Scientist: The target is an mRNA interferase from Streptosporangiaceae, possibly just one domain of it: MRVRQGDIWWASFGDPIGREQGYDRPALVVSNDIFNRLVRDPVLAVPLTTRLRGWDTHIEIAPEETGLPKTSWAMVEQLRALSPERFGTRIGVVPSDVLSEITDWVADML

The starting design is a 79-residue minibinder: SQKERIRLLAYFMARAFGIKDEGALERQLAISPKFEYHISLLKKYVLWPPKDGKEHRKGLIKFLPSSKKFAEELVAADQ

Backbone model:
């Protein structure tokens, strides 16, 4: 299984601890492809939600060309290192400009 | 939050390097003067897309063993 930066995968986040996101949800891969190919496990990913909360760290992803059924938001503050074993179906890929916005937010938060 | 940054790096190290005691990593990262340096390396080599794939691969090959050594030192310090 090859996981690429900008991919959206259906993922299992397991049981939440504290403020961690539980349940299955789409995850956006933000780790770069050289890392993903060389190391393979873990990858860095951000979970998506369809719930609008208006937080500055929630970056809108329009459904067009992404494979998502409706508008979603990348919850940058819930960035996680995940094993690709948690990934199920690949949903699609985000446009490069949206990916750049999200990775910039992630970098600023770290 | 700083707690989330610590958990991220601890999980990354534990998973990437096969370290079982993630709790030790979390505790020691919380007090490590090198925490910010290692977060910056994670940003540089894992997060950002590379400008030069060959240069990036060389840096990543150096980053991983260095980060593993640091993680092992953290676990040892917790004992």
């Amino acid at each position: 299984m090859r996981v690429r930066q900008g991919d959206i995968w259906w993922a299992s986040f397991g049981d939440p601890i504290g403020r961690e996101q539980g349940y299955d949800r789409p995850a956006l891969v933000v780790s770069n492809d050289i890392f993903n190919r060389l190391v393979r496990d873990p990858v860095l990913a951000v979970p998506l939600t369809t719930r609008l909360r208006g937080w500055d760290t929630h970056i809108e992803i329009a459904p067009e060309e992404t494979g998502l059924p409706k508008t979603s938001w990348a919850m940058v503050e819930q960035l996680r290192a995940l094993s690709p074993e948690r990934f199920g179906t690949r949903i699609g890929v985000v446009p490069s400009d949206v990916l750049s916005e999200i990775t910039d937010w992630v970098a600023d938060m770290l | 939050s700083q707690k989330e940054r610590i958990r991220l790096l601890a999980y990354f190290m534990a998973r990437a390097f096969g370290i079982k005691d993630e709790g030790a990593l979390e505790r020691q990262l919380a007090i490590s003067p090198k925490f910010e340096y290692h977060i910056s390396l994670l940003k540089k080599y894992v997060l950002w897309p590379p400008k030069d794939g060959k240069e990036h691969r060389k840096g990543l090959i150096k980053f991983l063993p260095s980060s593993k050594k640091f993680a092992e030192e953290l676990v040892a310090a917790d004992q």

How does it sit on the target?

Colleague: In binder helix 1, Leu8 and Tyr11 lie against the target's stretch from Leu79 to Ala81, Phe12 meets target Phe35 and Pro42, and Arg15 reaches two acidic side chains. Helix 3 sets Val46 and Leu47 against a largely hydrophobic surface beside target Asn32. Helix 4 covers target Ile34, Phe35, Leu38 and Val39. These structures, like every gain, loss or unchanged result we discuss, are computed estimates rather than measurements.

Scientist: What does Arg15→Leu in binder helix 1 do?

Colleague: The calculation strongly disfavors it. Arginine forms salt bridges with target Asp41 and Glu85, hydrogen-bonds to Ser83 and rests against Pro42. Leucine cannot supply those polar interactions, which may explain the loss, though this design has no reliable placement to inspect.

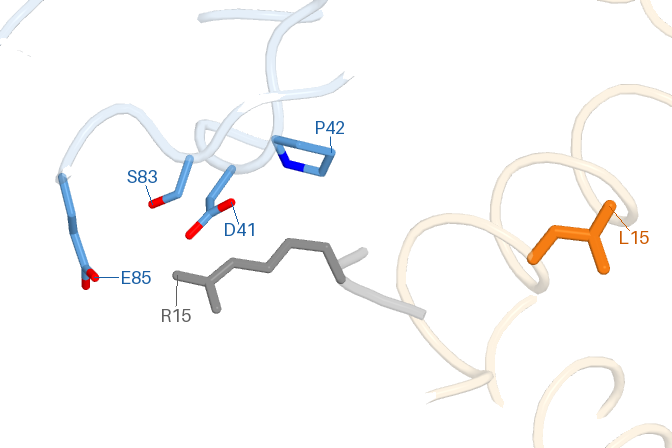
Arg15→Leu overlaid on the earlier pose, with the old side chain gray, the new one orange, and target Asp41, Pro42, Ser83 and Glu85 blue. Each close-up shows one of several predicted models, with close polar atoms joined by dashes; only those that persist from model to model count as bonds in the text.

Scientist: And Leu60→Tyr, in helix 4?

Colleague: That replacement is disfavored. Leucine lies against target Ile34, Phe35 and Leu38. Tyrosine keeps the first two and hydrogen-bonds to the Phe35 backbone, but gives up Leu38, while binder Arg15 loses its bridge to target Glu85. The larger ring may fit this helix less comfortably.

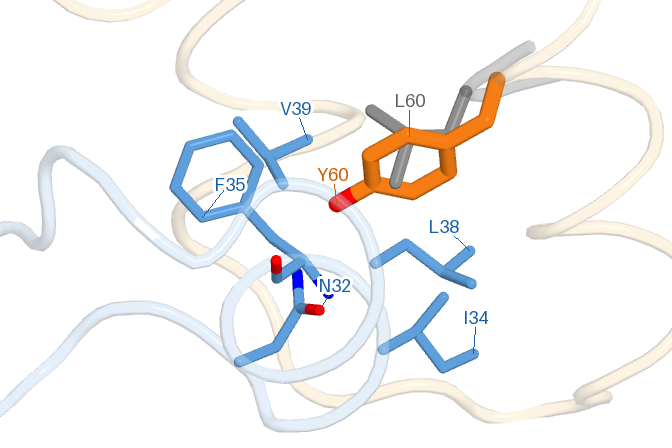
Leu60→Tyr beside target Ile34, Phe35 and Leu38.

Scientist: How about Glu4→Arg, in helix 1?

Colleague: It is favored, and this design becomes the current lead. Glutamate only grazes target Glu77, and arginine only grazes Glu77 and Gln78, so direct contact explains little. Plausibly, exchanging a negative charge for a positive one near Glu77 turns repulsion into attraction.

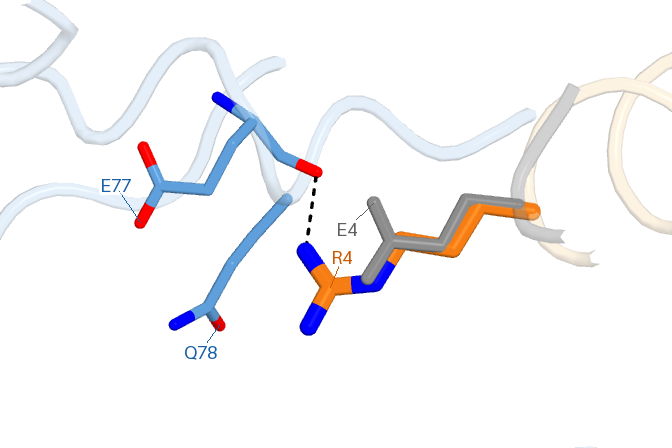
Glu4→Arg near target Glu77 and Gln78.

Scientist: With Arg4 carried forward, what comes of Arg57→Met in helix 4?

Colleague: The calculation is essentially indifferent, so Arg57 stays. Methionine settles against target Ile34 and Leu38, which arginine hardly reaches, but the added contact brings no clear advantage.

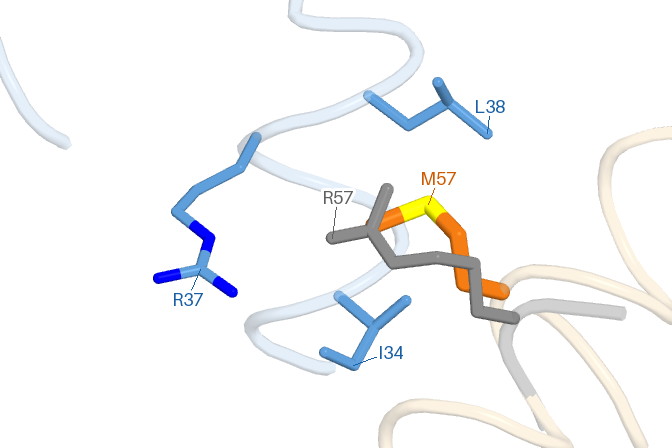
Arg57→Met with target Ile34, Arg37 and Leu38.

Scientist: Suppose Arg15→Leu is paired with Arg57→Glu.

Colleague: The pair is heavily disfavored. No dependable pose emerges. Binder Arg57 had only marginal contact, whereas Arg15 bridged to target Asp41 and Glu85. Losing those bridges could be enough, given how Leu15 fared alone, but the effect of Glu57 cannot be separated out.

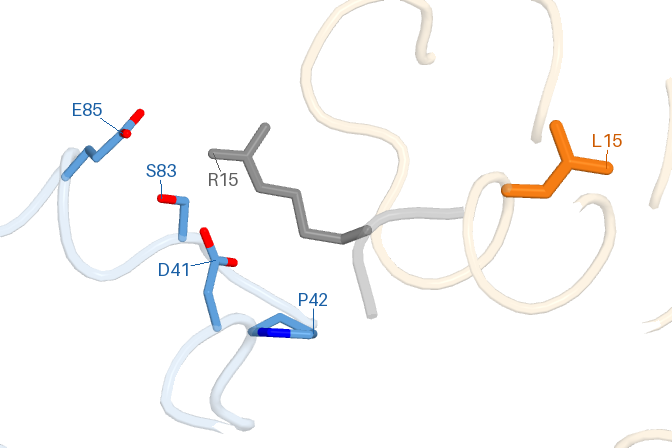
Arg15→Leu superimposed on the earlier pose, with target Asp41, Pro42, Ser83 and Glu85.

Scientist: What about Leu47→Val, in helix 3?

Colleague: It is disfavored by a wide margin. Leucine contacts target Val30, Thr103, Val106 and Ala107, and its backbone hydrogen-bonds to Gln5. The valine design cannot be placed with confidence. Although also hydrophobic, valine is shorter and branches close to the backbone, so it may both fall short of this patch and suit the helix less well.

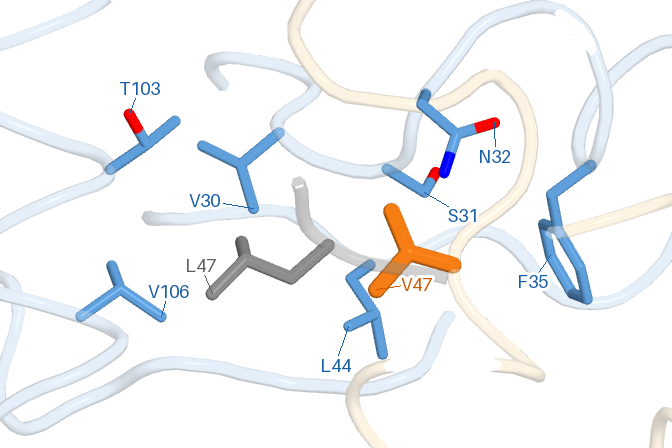
Leu47→Val overlaid on the earlier pose, among target Val30, Thr103 and Val106.

Scientist: And next door, Val46→Asn?

Colleague: The calculation strongly disfavors that too. Valine rests on target Phe35 and Leu44 while its backbone hydrogen-bonds with Asn32. With asparagine, the binder's position is uncertain. A polar amide probably pays a price for shedding water against these nonpolar side chains.

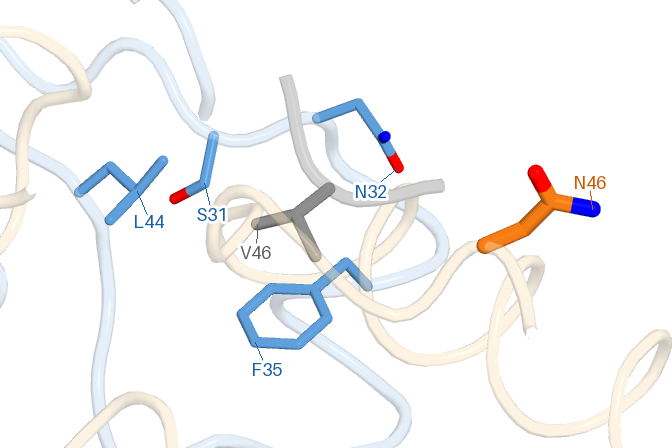
Val46→Asn on the earlier pose, beside target Asn32, Phe35 and Leu44.

Scientist: How does Arg5→Met fare in helix 1?

Colleague: It is disfavored. Both side chains lean on target Leu110, and binder Val46 and Leu64 even gain contact with target Ser31 and Leu38, respectively. The contacts do not account for this result.

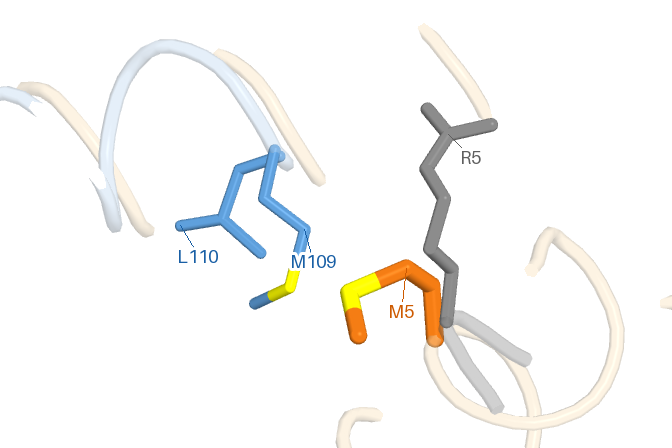
Arg5→Met near target Met109 and Leu110.

Scientist: What if that helix takes Tyr11→Ser and Arg15→Asn together?

Colleague: The design is neither favored nor disfavored, and the current lead stands. Tyrosine's packing against target Ala81 and Leu82 gives way to a serine hydrogen bond with the Ala81 backbone. Asparagine keeps target Pro42 but lacks arginine's links to Asp41, Glu85 and Ser83. Elsewhere, helix 1 gains contact with target Glu77 and Leu110, while helix 3 loses some with Leu110 and Gln5. Gains and losses may be cancelling.

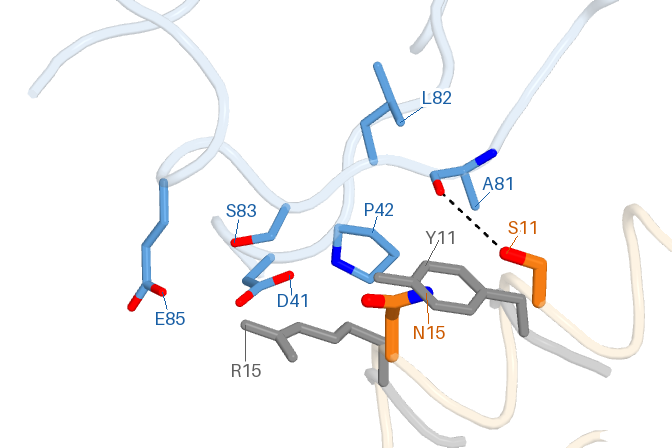
Tyr11→Ser and Arg15→Asn with target Asp41, Pro42, Ala81, Leu82, Ser83 and Glu85.

Scientist: In the loop after helix 3, what do Trp48→Leu and Pro50→Lys do?

Colleague: Together they are favored, and both join Arg4 in the current lead. Binder Trp48 touched target Ala107 and made a backbone hydrogen bond to Asn32, whereas leucine only skims them. Binder Pro50 lay against target Asn32 and Ile34, but lysine finds no lasting partner. Binder Leu47 also loses target Gln5 and Thr103. These reduced contacts do not explain the improvement, and neither replacement can be credited alone.

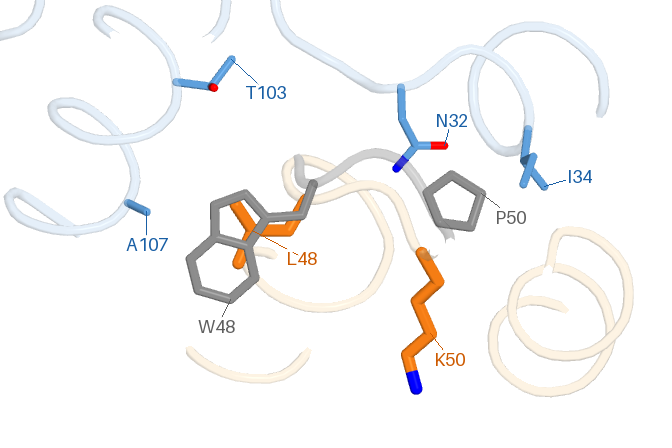
Trp48→Leu and Pro50→Lys near target Asn32, Ile34, Thr103 and Ala107.

Scientist: What is the result of Ile39→Tyr, in helix 3?

Colleague: It is strongly disfavored. Tyrosine presses against target Leu110, which isoleucine scarcely reaches in the current lead, and binder Arg5 gains a hydrogen bond to that residue's backbone. However, binder Leu8, Tyr11 and Arg15 lose contact with target Ala81, Leu82 and Glu85, respectively. Accommodating the ring may pull helix 1 out of position.

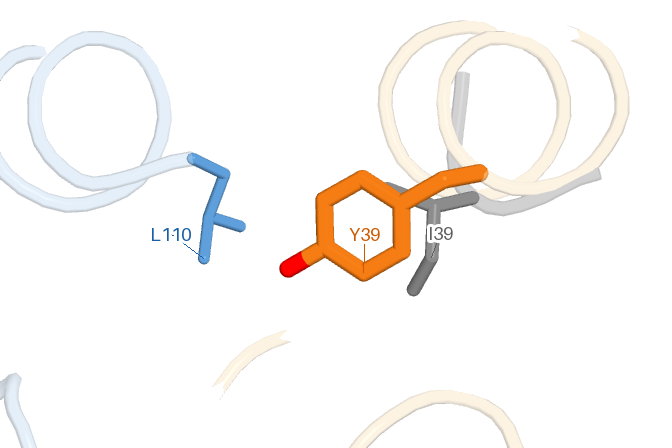
Ile39→Tyr beside target Leu110.

Scientist: Consider Phe12→Ile in helix 1 with Leu42→Met in helix 3.

Colleague: The calculation disfavors the combination. Isoleucine retains phenylalanine's contact with target Pro42 but exchanges Phe35 for Leu44. Methionine makes fuller contact with target Leu110 than leucine did. Losing the aromatic pairing may matter, as may the loss of binder Arg15's bridge to target Glu85, but either replacement could be responsible.

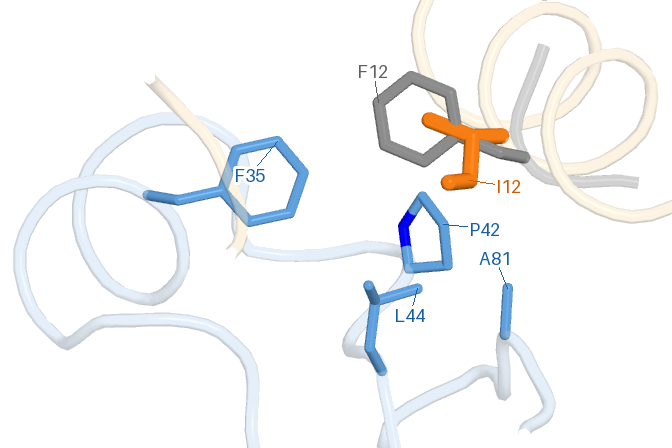
Phe12→Ile among target Phe35, Pro42, Leu44 and Ala81.

Scientist: Back in helix 1, what about Arg4→Tyr?

Colleague: That is disfavored, so arginine stays. Tyrosine lies more fully against target Glu77 and Gln78, yet it has no charge. Since arginine is preferred to both glutamate and tyrosine, positive charge seems more useful here than extra packing.

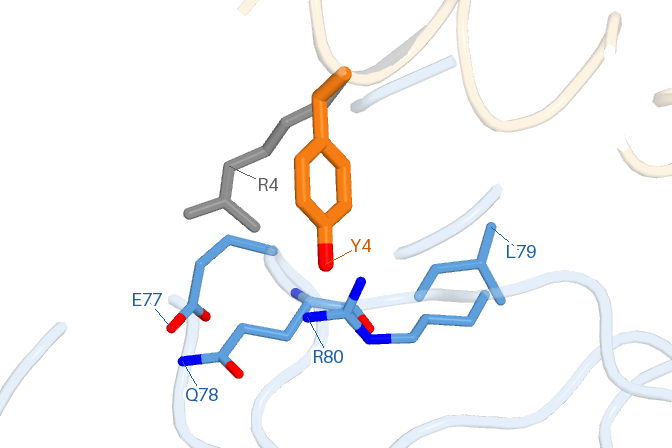
Arg4→Tyr with target Glu77, Gln78, Leu79 and Arg80.

Scientist: And Arg15→Leu combined with Leu47→Phe?

Colleague: This design is sharply disfavored. It yields no trustworthy arrangement, so the new contacts are unknown. Arginine's salt bridges are necessarily gone, and phenylalanine may be too bulky where leucine meets target Val30, Val106 and Ala107. The pair does not show how Phe47 would do alone.

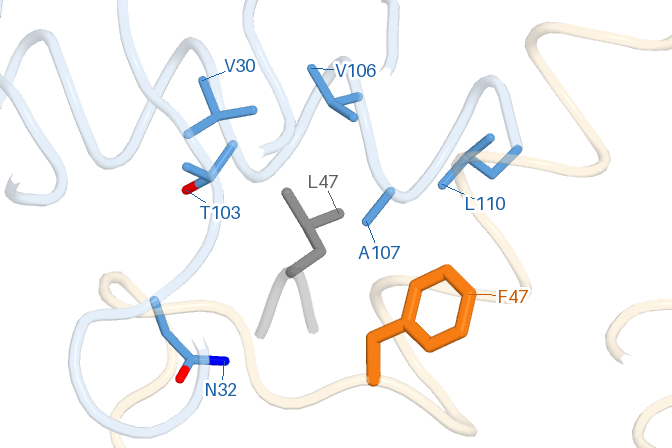
Leu47→Phe laid over the earlier pose, with target Val30, Val106, Ala107 and Leu110.

Scientist: What does Arg15→Asn do by itself?

Colleague: The calculation strongly disfavors it. Asparagine holds on to target Pro42 but loses Asp41, Glu85 and Ser83, and binder Tyr11 slips from target Leu82. The same replacement was tolerated alongside Ser11, suggesting that a smaller residue at binder position 11 compensates. The loop also differs between those designs, so the comparison is imperfect.

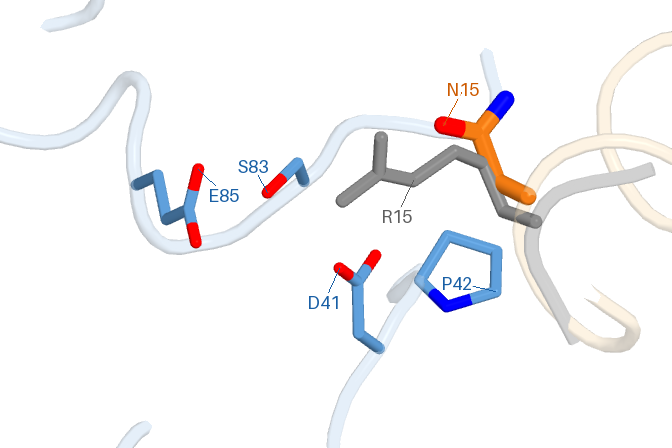
Arg15→Asn beside target Asp41, Pro42, Ser83 and Glu85.

Scientist: Take Arg4→Tyr and Ala16→Lys in helix 1, plus His56→Val in helix 4.

Colleague: The set is heavily disfavored. Tyrosine merely brushes target Glu77. Lysine reaches target Val39 and Pro42, where alanine had little contact, and valine keeps target Ile34 but loses histidine's hydrogen bond to Asn32. Helix 1 also gains contact with target Leu110 while losing some with Ala81, Leu82 and Glu85. Tyr4 was disfavored alone, so it probably contributes, but the others' shares are unknown.

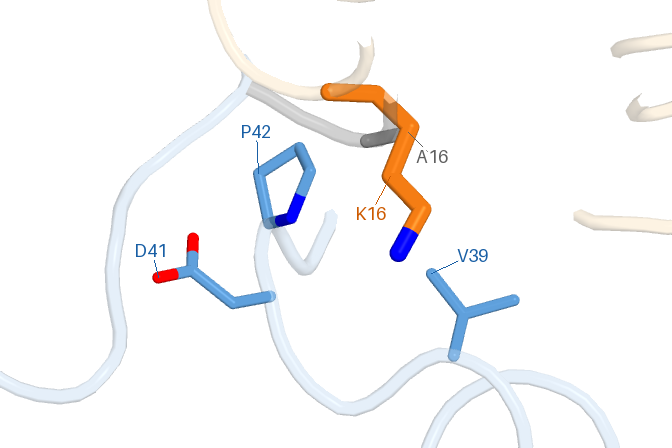
Ala16→Lys near target Val39, Asp41 and Pro42.

Scientist: How does Val46→Asn fare now that the loop carries Leu48 and Lys50?

Colleague: Again it is strongly disfavored, with no reliable pose. Valine still sits against target Phe35 and Leu44 in the current lead, so the apparent need for a nonpolar side chain holds with either loop.

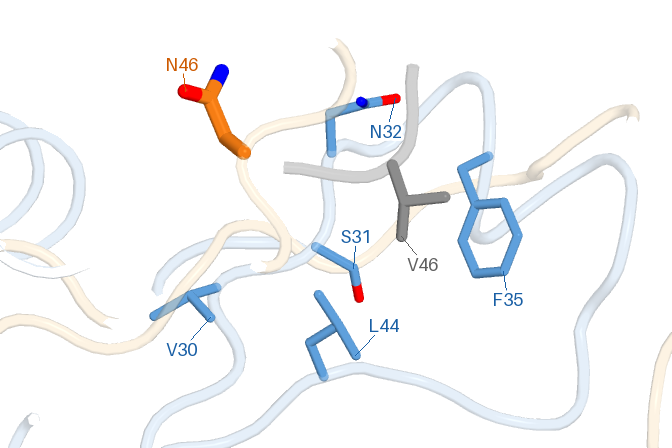
Val46→Asn superimposed on the earlier pose, among target Val30, Asn32, Phe35 and Leu44.

Scientist: What happens with Tyr11→Gly, in helix 1?

Colleague: The calculation favors it, and Gly11 enters the current lead. Tyrosine covered target Ala81 and Leu82, while glycine hardly touches Ala81. Binder Arg4 now rests on target Glu77, and binder Leu8 exchanges target Ala81 for Leu110. Binder Arg15 loses its polar links, keeping only target Pro42. Glycine usually destabilizes a helix, but removing the ring may let this one settle differently against the target.

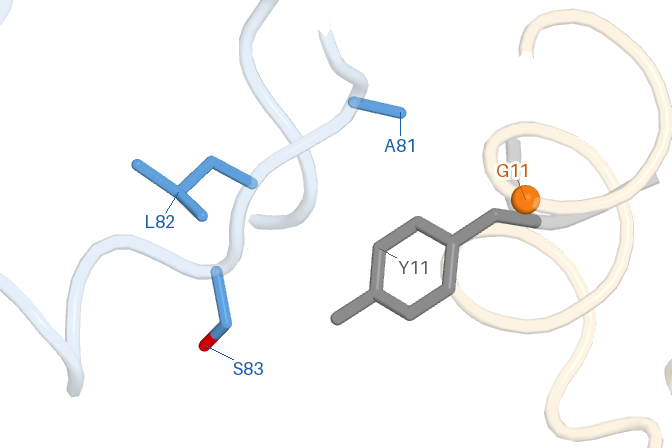
Tyr11→Gly beside target Ala81, Leu82 and Ser83.

Scientist: From there, what about Arg15→Leu, Lys50→Pro in the loop and Pro65→Glu in helix 4?

Colleague: The combination is favored and becomes the current lead. Where arginine touched only target Pro42, leucine also reaches Ala81 and Leu82, the surface binder Tyr11 once covered. The restored proline meets target Asn32 and Ile34, although binder His56 loses its hydrogen bond to Asn32. Neither residue at binder position 65 makes lasting target contact.

Every earlier design with Leu15 also had Tyr11. With Gly11, leucine plausibly has room, and there are no salt bridges left to sacrifice at position 15. Still, the gain cannot be assigned to any single replacement.

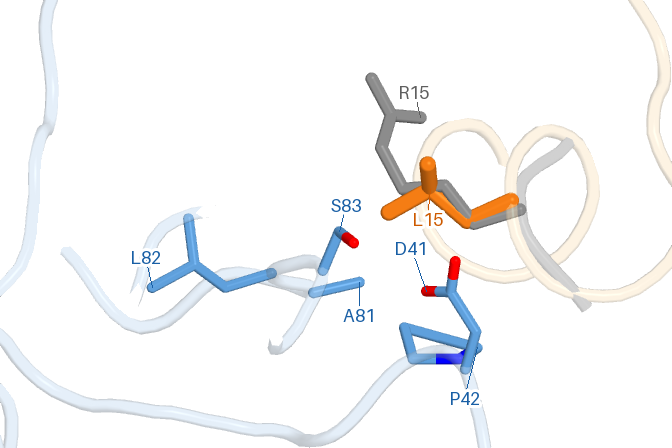
Arg15→Leu with target Asp41, Pro42, Ala81, Leu82 and Ser83.

Scientist: Which design comes out best overall?

Colleague: That one, which is strongly favored over the start and has a confidently predicted interface. It carries Glu4→Arg, Tyr11→Gly, Arg15→Leu, Trp48→Leu and Pro65→Glu, with position 50 back to proline.

Its sequence is: SQKRRIRLLAGFMALAFGIKDEGALERQLAISPKFEYHISLLKKYVLLPPKDGKEHRKGLIKFLESSKKFAEELVAADQ

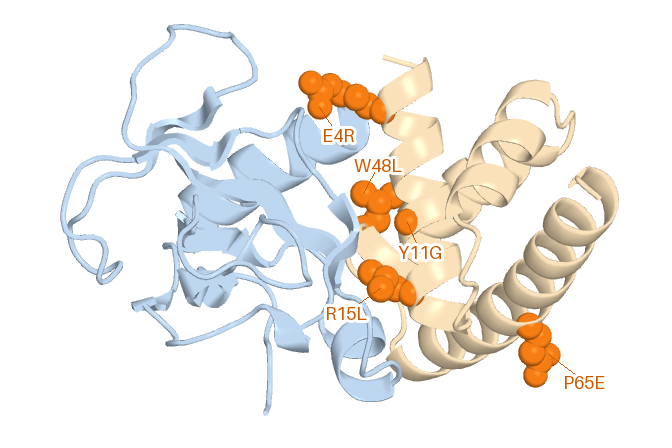
The whole final complex, with the target pale blue, the binder pale orange and the side chains that differ from the start as orange spheres.

Scientist: So what does this target want from a binder?

Colleague: The predictions favor a closely fitted hydrophobic center: binder Val46 against target Phe35 and Leu44, and binder Leu47 against target Val30, Val106 and Ala107, with the neighboring binder backbone hydrogen-bonding to target Asn32. Around it, they favor keeping binder Leu60 on the target helix bearing Ile34 and Leu38 and, less certainly, an aromatic residue at binder position 12. At the edge, they prefer arginine at binder positions 4 and 5, near target Glu77 and Leu110.

Binder positions 11 and 15 appear to work as a pair. With Tyr11, the predictions favor Arg15 reaching target Asp41 and Glu85. The most favored design instead has Gly11, with Leu15 covering target Pro42, Ala81 and Leu82. In the binder, the calculation disfavors polar asparagine at 46, shorter valine at 47, tyrosine at 4, 39 or 60, and replacing Arg15 with leucine or asparagine while Tyr11 remains.